Biochemist: The target is an ArsR/SmtB family metalloregulator transcription factor from Hymenobacter.

Target sequence: MDALLAAKSASALSDRYRLNIVLALSQQESMPFADVQQLTGLSQPCVSHHLKILTDSGLVRTRKCGRCLSLTLNREAMGQFASFLVNLR

Starting minibinder: SQEEEEEARQLFALAWELARWVLRERGEDESRPSIIRLALEIAEQIARRLGSERLVELIRKERRRRARQ

Modelled complex:
Amino acid sequence: MDALLAAKSASALSDRYRLNIVLALSQQESMPFADVQQLTGLSQPCVSHHLKILTDSGLVRTRKCGRCLSLTLNREAMGQFASFLVNLR
Amino acid sequence: SQEEEEEARQLFALAWELARWVLRERGEDESRPSIIRLALEIAEQIARRLGSERLVELIRKERRRRARQ
């Protein structure tokens, strides 16, 4: 994992809503957008803003299922990020 | 503040999951003390990279508290 990607990952996790979203995704395979709205209590535009930050970092992926948007955690990216943080010590 | 403390709790919860993933991938001990130690290290590193001295201090307080046990 290069330093730029690591910086984006750290920045993406520097928000209590984004932390909550990623934590929830770490505990299940996927979740629909509506569940993210319920989890955070945020409006659709606010949720979309946070999801863009997470997807730009590579930590979260989105996919369409019909008219619905579903989110998954990029587990390989998360593991690589965690290993990067541990090895900086 | 309450909001900063909630952020610290969420960061630690995520760091816990990350610690479990790292230990599992490395084939290392996944006992609760090992996970907690690594999770606190991960959480502190994230907080430092974000430049949040407040979060760093909250996490370091928890590390000190656990070391006394």

Structural biologist: Every structure and binding outcome here is a prediction from modelled complexes, not a measurement.

Biochemist: Suppose someone swaps I42Y/R49W into the binder's second helix. Is that an upgrade?

Structural biologist: The starting design has no reliable docking position, so neither old residue has known contacts. The prediction is a downgrade. The mutant cannot be placed either, leaving no contacts to explain why. The starting design remains our reference, the best so far.

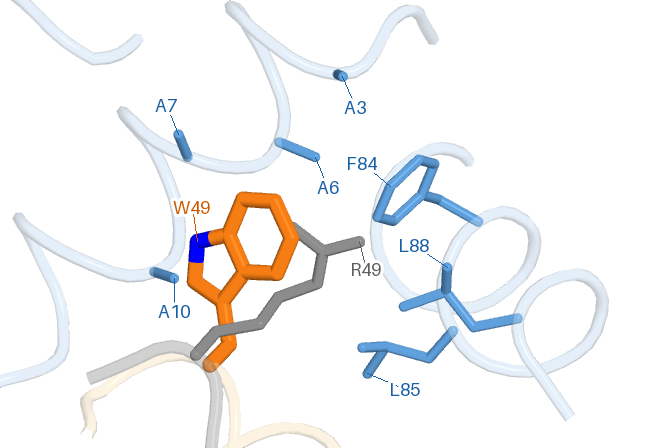
Binder substitution R49W near target A6, A7, A10 and F84, with the old side chain gray, the new one orange and target residues blue. Here and below, any dashes link polar atoms that lie close in one sampled model; some don't hold up in repeat predictions, and the text doesn't count them.

Biochemist: What's the effect of Q10L/L18M, in the first helix?

Structural biologist: Again there are no old contacts to go by. The predicted effect is strongly positive, and this becomes the reference. The binder now docks convincingly, with L10 against target R16, L19 and N20, and M18 against target M78, F81 and A82. Leucine probably offers a better nonpolar surface than glutamine, while flexible methionine adapts to a hydrophobic patch, but their contributions cannot be separated.

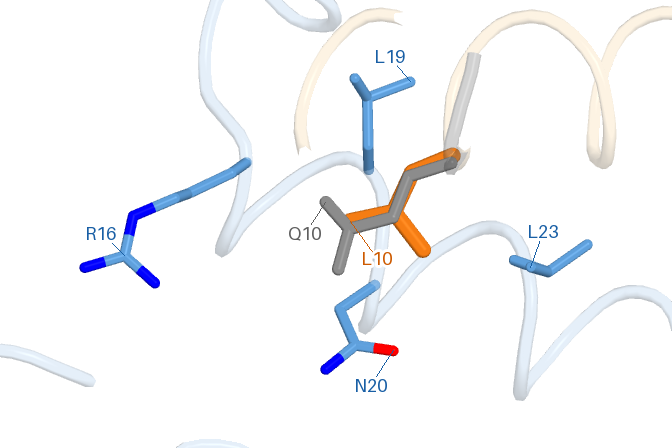
Q10L beside target R16, L19, N20 and L23.

Biochemist: Binder A13 touches target L23, and M18 occupies that hydrophobic patch. Verdict on A13F/M18I?

Structural biologist: Highly detrimental, as modelled. The binder no longer finds a dependable position. Phenylalanine may be too large for the alanine's space, or isoleucine, branched near the backbone, may fit where methionine did only with strain.

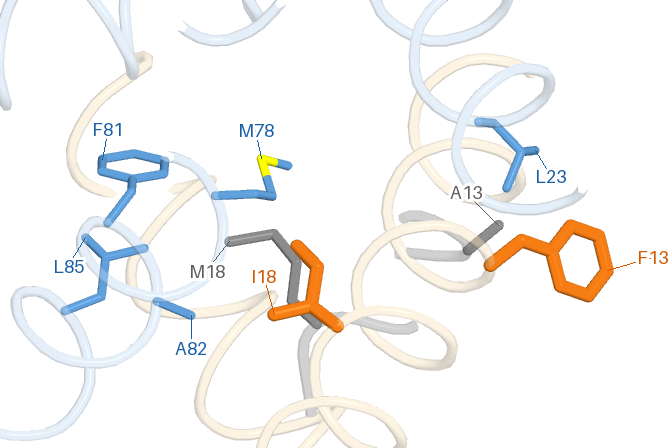
A13F and M18I with target L23, M78, F81 and A82.

Biochemist: Binder R26 has no consistent partner, while R49 rests on target F84. Does R26I/R49M lose affinity?

Structural biologist: No, predicted affinity is about preserved. I26 finds no partner, and M49 adds target A6, A7 and A10 to the F84 contact. Touching more residues brings no evident benefit here, so the reference stands.

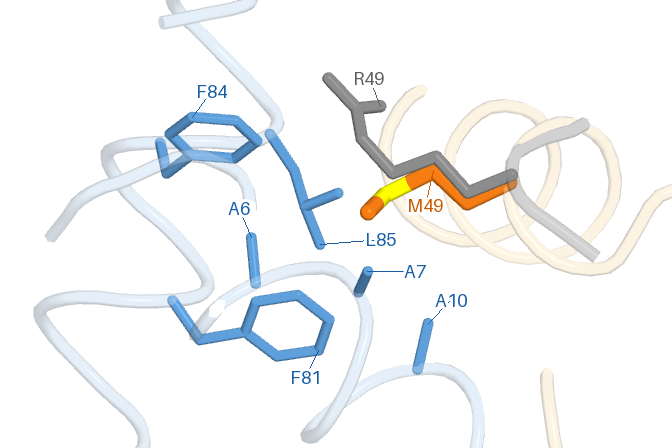
R49M near target A6, A7, A10 and F84.

Biochemist: Should E7Q/Q45K/L50N go into affinity maturation?

Structural biologist: Binder E7 only grazes target residues 13 to 16 and L19. On the second helix, Q45 meets target L85, and L50 meets target A10 and S14. Yes, the trio is predicted to boost binding and becomes the reference.

All three now hydrogen-bond to the target's backbone: Q7 at S14, K45 at L85 and L88, and N50 at A10 and S11. Binder V22 also gains target V86, and I46 gains target L13. Satisfying exposed backbone groups may seat the helices better, though no single substitution can take the credit.

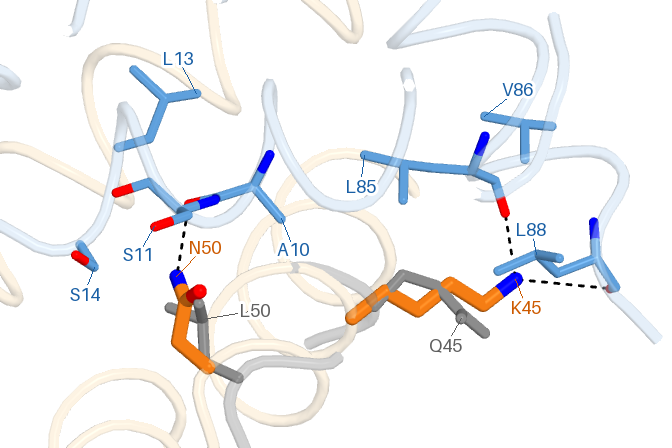
L50N and Q45K with target A10, S11, S14, L85 and L88.

Biochemist: With N50 making those bonds and M18 on target M78, F81 and A82, true or false: M18W/N50Y outperforms the reference?

Structural biologist: False, it is predicted to underperform badly. W18 adds target L13 and a backbone bond at M78, while Y50 bonds to the target backbone at A7 instead. However, binder L14 loses target M78, and binder V22 loses target A82 and V86. The large rings may prop the surfaces apart.

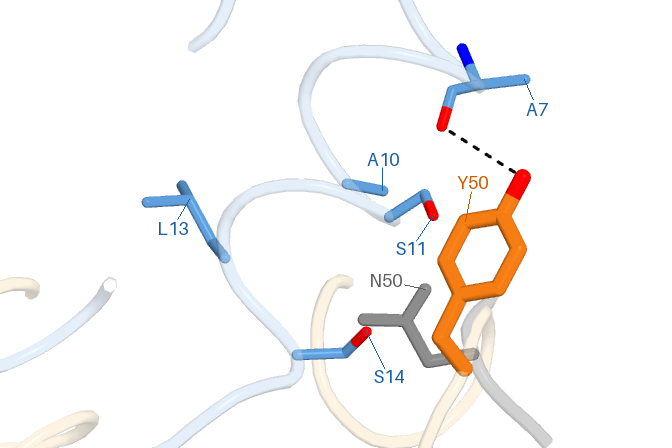
N50Y beside target A7, A10, S11 and S14.

Biochemist: Binder E3 packs against target R16 and forms a salt bridge with it. Q7 also touches that arginine and bonds to target S14. Would E3D/Q7K be an upgrade?

Structural biologist: More of a wash, by prediction. D3 keeps the salt bridge, and K7 keeps the glutamine's contacts while reaching target L19. The polar interactions survive, which probably explains the tie. Neither substitution is kept.

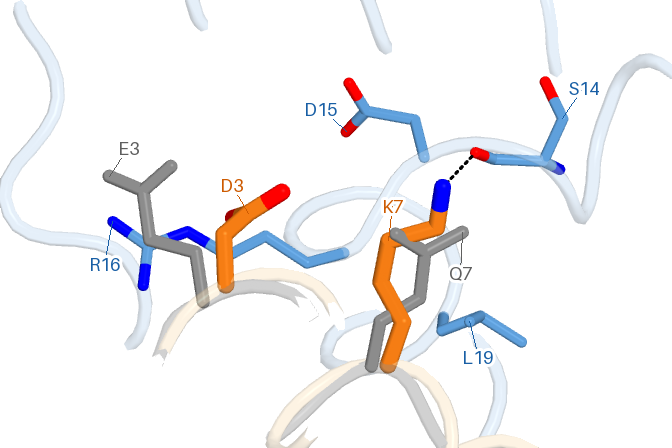
Q7K and E3D near target S14, R16 and L19.

Biochemist: What's the effect of M18E/V22E/K45R?

Structural biologist: Binder M18 and V22 together cover target M78, F81, A82 and V86, and K45 holds target L85 and L88. The computed effect is strongly negative, with no credible docking left. Burying two carboxylates against a hydrophobic surface is the likely cost, although the arginine's part is unknown.

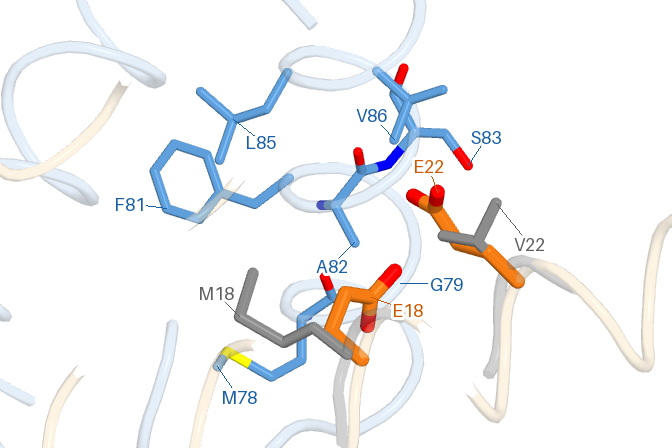
M18E and V22E laid onto the earlier design's pose, with target M78, F81, A82 and V86.

Biochemist: Verdict on Q7E/A13I/I42Y?

Structural biologist: Binder Q7 contacts target S14 and R16, A13 touches target L23, and I42 touches target V86. The prediction is highly detrimental. E7 still bonds to target S14, I13 keeps its partner, and Y42 adds target L85. Nearby, binder L14, W21 and V22 lose target M78, S26 and A82 respectively, though W21 picks up G79. Extra bulk at 13 or 42 may shift the first helix.

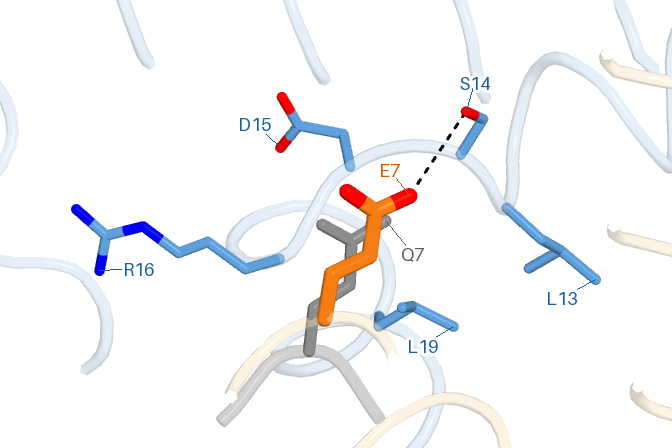
Q7E beside target S14, D15 and R16.

Biochemist: Binder L10 lies across target R16, L19 and N20, and L11 shares L19. Does L10Y/L11F lose affinity?

Structural biologist: Yes, a large loss is predicted. Y10 gives up target R16, while F11 adds target L13 and K45 gains a backbone bond at target V86. Leucine's shape may suit this surface better than flat rings, but the contacts hardly explain so large a drop.

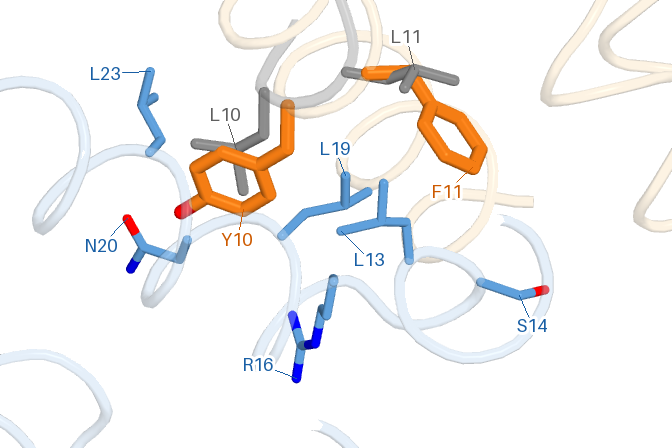
L10Y and L11F with target L13, R16, L19 and N20.

Biochemist: Should W21E/V22I/E53R go into affinity maturation?

Structural biologist: Binder W21 lies on target S26, L73 and M78, binder V22 lies on target A82 and V86, and E53, in the third helix, has no lasting contact. It's optional, since predicted binding seems unaffected, and the reference stays. I22 keeps the valine's partners, E21 and R53 engage nothing, and binder R26 loses a hydrogen bond to target N87. The tryptophan's contacts appear dispensable.

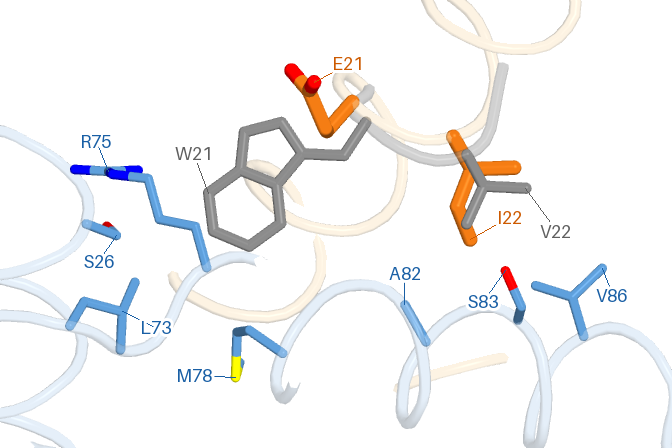
V22I and W21E near target S26, L73, M78, A82 and V86.

Biochemist: True or false: E3N/L11Y/R49K outperforms the reference?

Structural biologist: Binder E3 pairs with target R16, L11 touches target L19, and R49 currently touches target A10 and F84. False, it is expected to fall far short. N3 loses the salt bridge, Y11 bonds to the backbone of target L13, and K49 adds target L85. Binder Q7 and L14 also slip off target R16 and L23. The missing charge and the larger ring could both contribute.

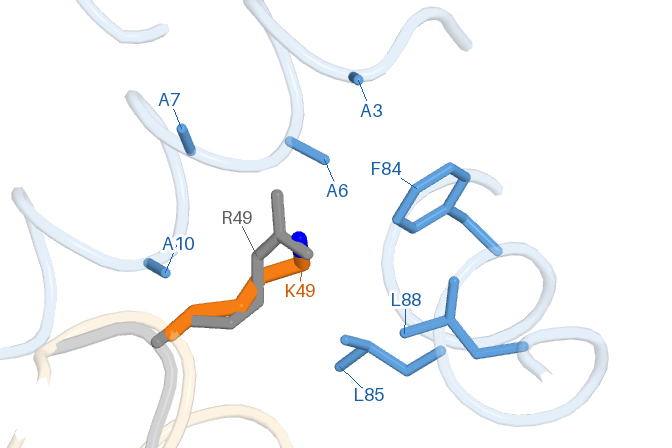
R49K beside target A10, F84 and L85.

Biochemist: Binder L10 covers target R16, L19 and N20, and N50 bonds to target A10 and S11. Suppose L10Q/N50L restores both starting residues. An upgrade?

Structural biologist: No, a steep predicted downgrade. Q10 retains only target L19, and L50 touches target A10 and S14 with a side chain that cannot hydrogen-bond. Binder V22 and I46 also lose target V86 and L13. This suggests that leucine at 10, asparagine at 50, or both mattered in the earlier gains.

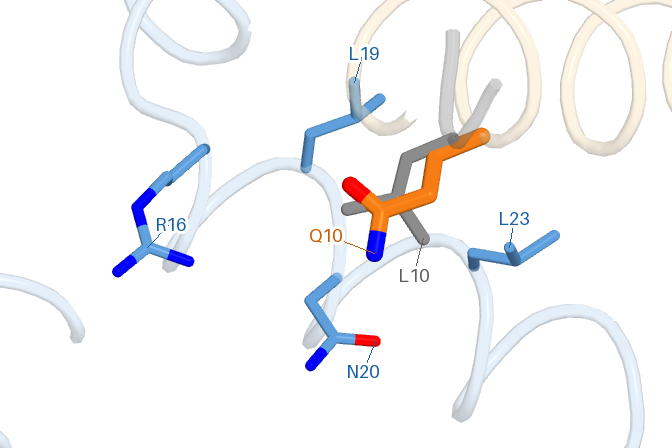
L10Q near target R16, L19 and N20.

Biochemist: Binder K45 bonds to the backbone of target L85 and L88, and I46 nestles among target L13, F81 and L85. What's the effect of K45I/I46W?

Structural biologist: Strongly negative in the model. I45 loses those bonds and touches target R89, which also forms a salt bridge with binder E41. W46 reaches target L19, but binder Q7, L11 and L14 each lose an interaction. The tryptophan may crowd the first helix just as the lysine's anchoring disappears.

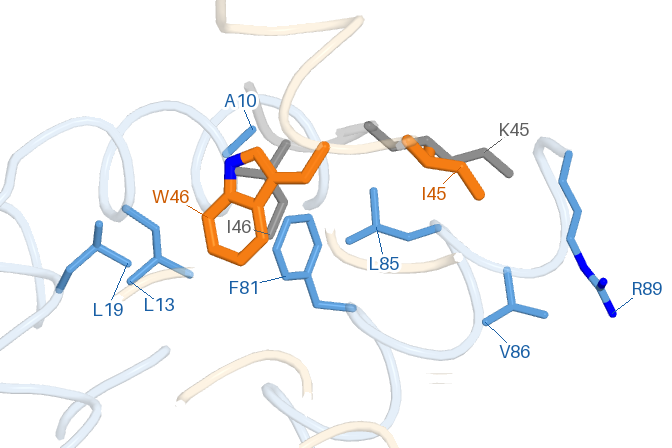
I46W and K45I with target L13, L19, F81, L85 and R89.

Biochemist: Binder E3 pairs with target R16, and L11 leans on target L19. Verdict on E3D/L11W?

Structural biologist: Predicted to be detrimental. D3 keeps the salt bridge and W11 adds target L13, but binder L14 loses that same leucine and Q7 loses target S14 and R16. Since E3D was tolerated alongside Q7K, the bulky tryptophan is the likelier cause.

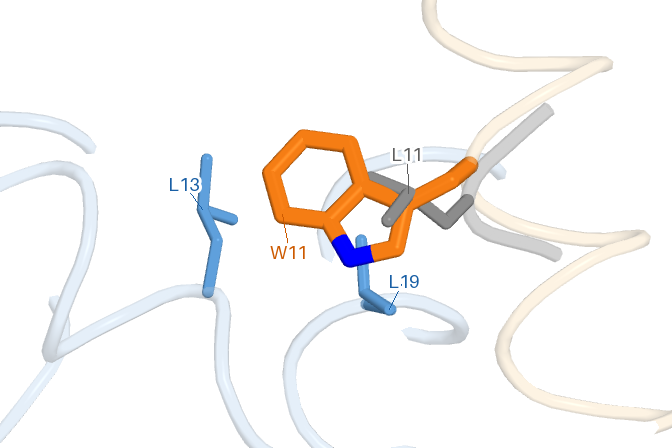
L11W beside target L13 and L19.

Biochemist: Binder Q7 contacts target S14 and R16, while K61, in the third helix, has no regular partner. Does Q7E/K61E lose affinity?

Structural biologist: No, computed affinity is roughly preserved, and the reference is unchanged. E7 still touches target R16 but lacks the backbone bond at S14, suggesting that this bond contributes little.

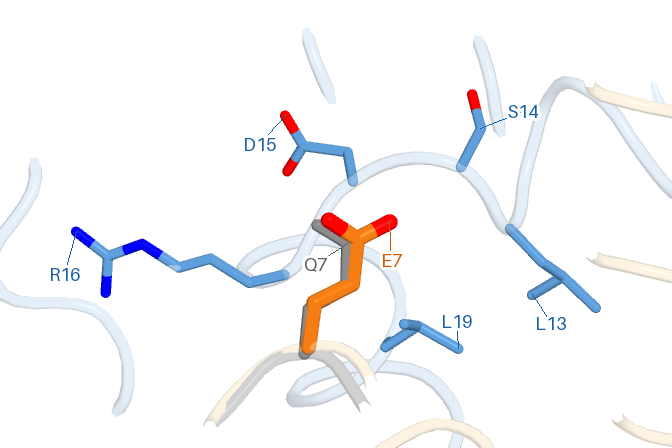
Q7E with target S14, R16 and L19.

Biochemist: Binder R26 bonds to target N87, and I46 sits against target L13, F81 and L85. Should R26M/I46K go into affinity maturation?

Structural biologist: No, it severely undermines predicted binding, and no trustworthy complex emerges. A charge in that hydrophobic cluster is the probable reason, since the bond to target N87 disappeared in an earlier mutant without evident cost.

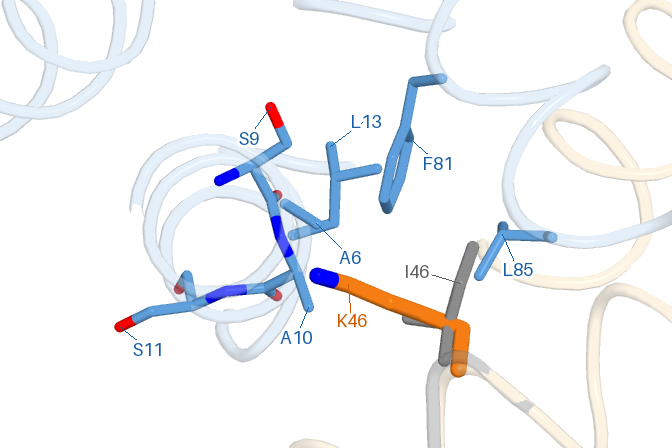
I46K laid onto the earlier design's pose, with target L13, F81 and L85.

Biochemist: Binder W21 touches target S26, L73 and M78, while E44, in the second helix, makes no stable contact. True or false: W21M/E44K outperforms the reference?

Structural biologist: True, it is predicted to, and both substitutions are kept. M21 settles against target R75 and M78, and K44 has no consistent partner. Binder L14 loses target M78, and N50 loses its bond at target S11. Methionine may fit this edge more easily, or the charge reversal may help indirectly; the contacts don't decide it.

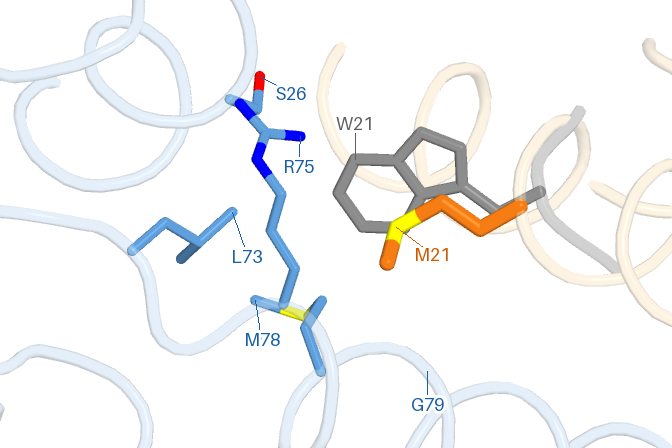
W21M near target S26, L73, R75 and M78.

Biochemist: Which design comes out best overall?

Structural biologist: The one carrying E7Q/Q10L/L18M/W21M/E44K/Q45K/L50N. It has a confidently modelled interface and is predicted to bind far better than the start.

Its sequence: SQEEEEQARLLFALAWEMARMVLRERGEDESRPSIIRLALEIAKKIARRNGSERLVELIRKERRRRARQ

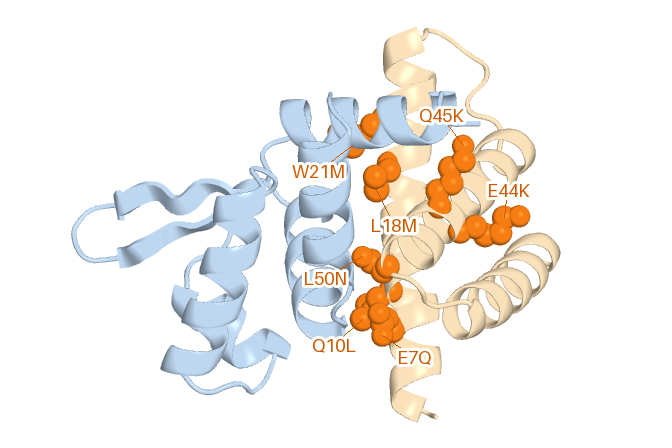
The final complex, with the target pale blue, the binder pale orange and side chains that differ from the start as orange spheres.

Biochemist: So what does this target want from a binder?

Structural biologist: The predictions favor two helices presenting medium-sized nonpolar side chains. Binder leucines 10, 11 and 14 cover the surface around target L13, L19 and L23, with a small alanine at binder position 13. Binder M18, V22, I42 and I46 cover the patch around target F81, A82, L85 and V86, and isoleucine also seems acceptable at 22.

Around that core, they favor side chains that can donate hydrogen bonds to the target's backbone, as binder K45 and N50 do, and acidic residues facing target R16, as at binder 3 and 6. Binder positions 7, 21 and 49 look more forgiving.

They argue against charges at binder 18, 22 and 46, extra bulk at 13, and aromatic rings at 10, 11, 18, 42, 46 and 50, although each warning rests on combined substitutions. Larger residues often gain contacts of their own while their neighbors lose some, so the fit of the whole face is the better guide.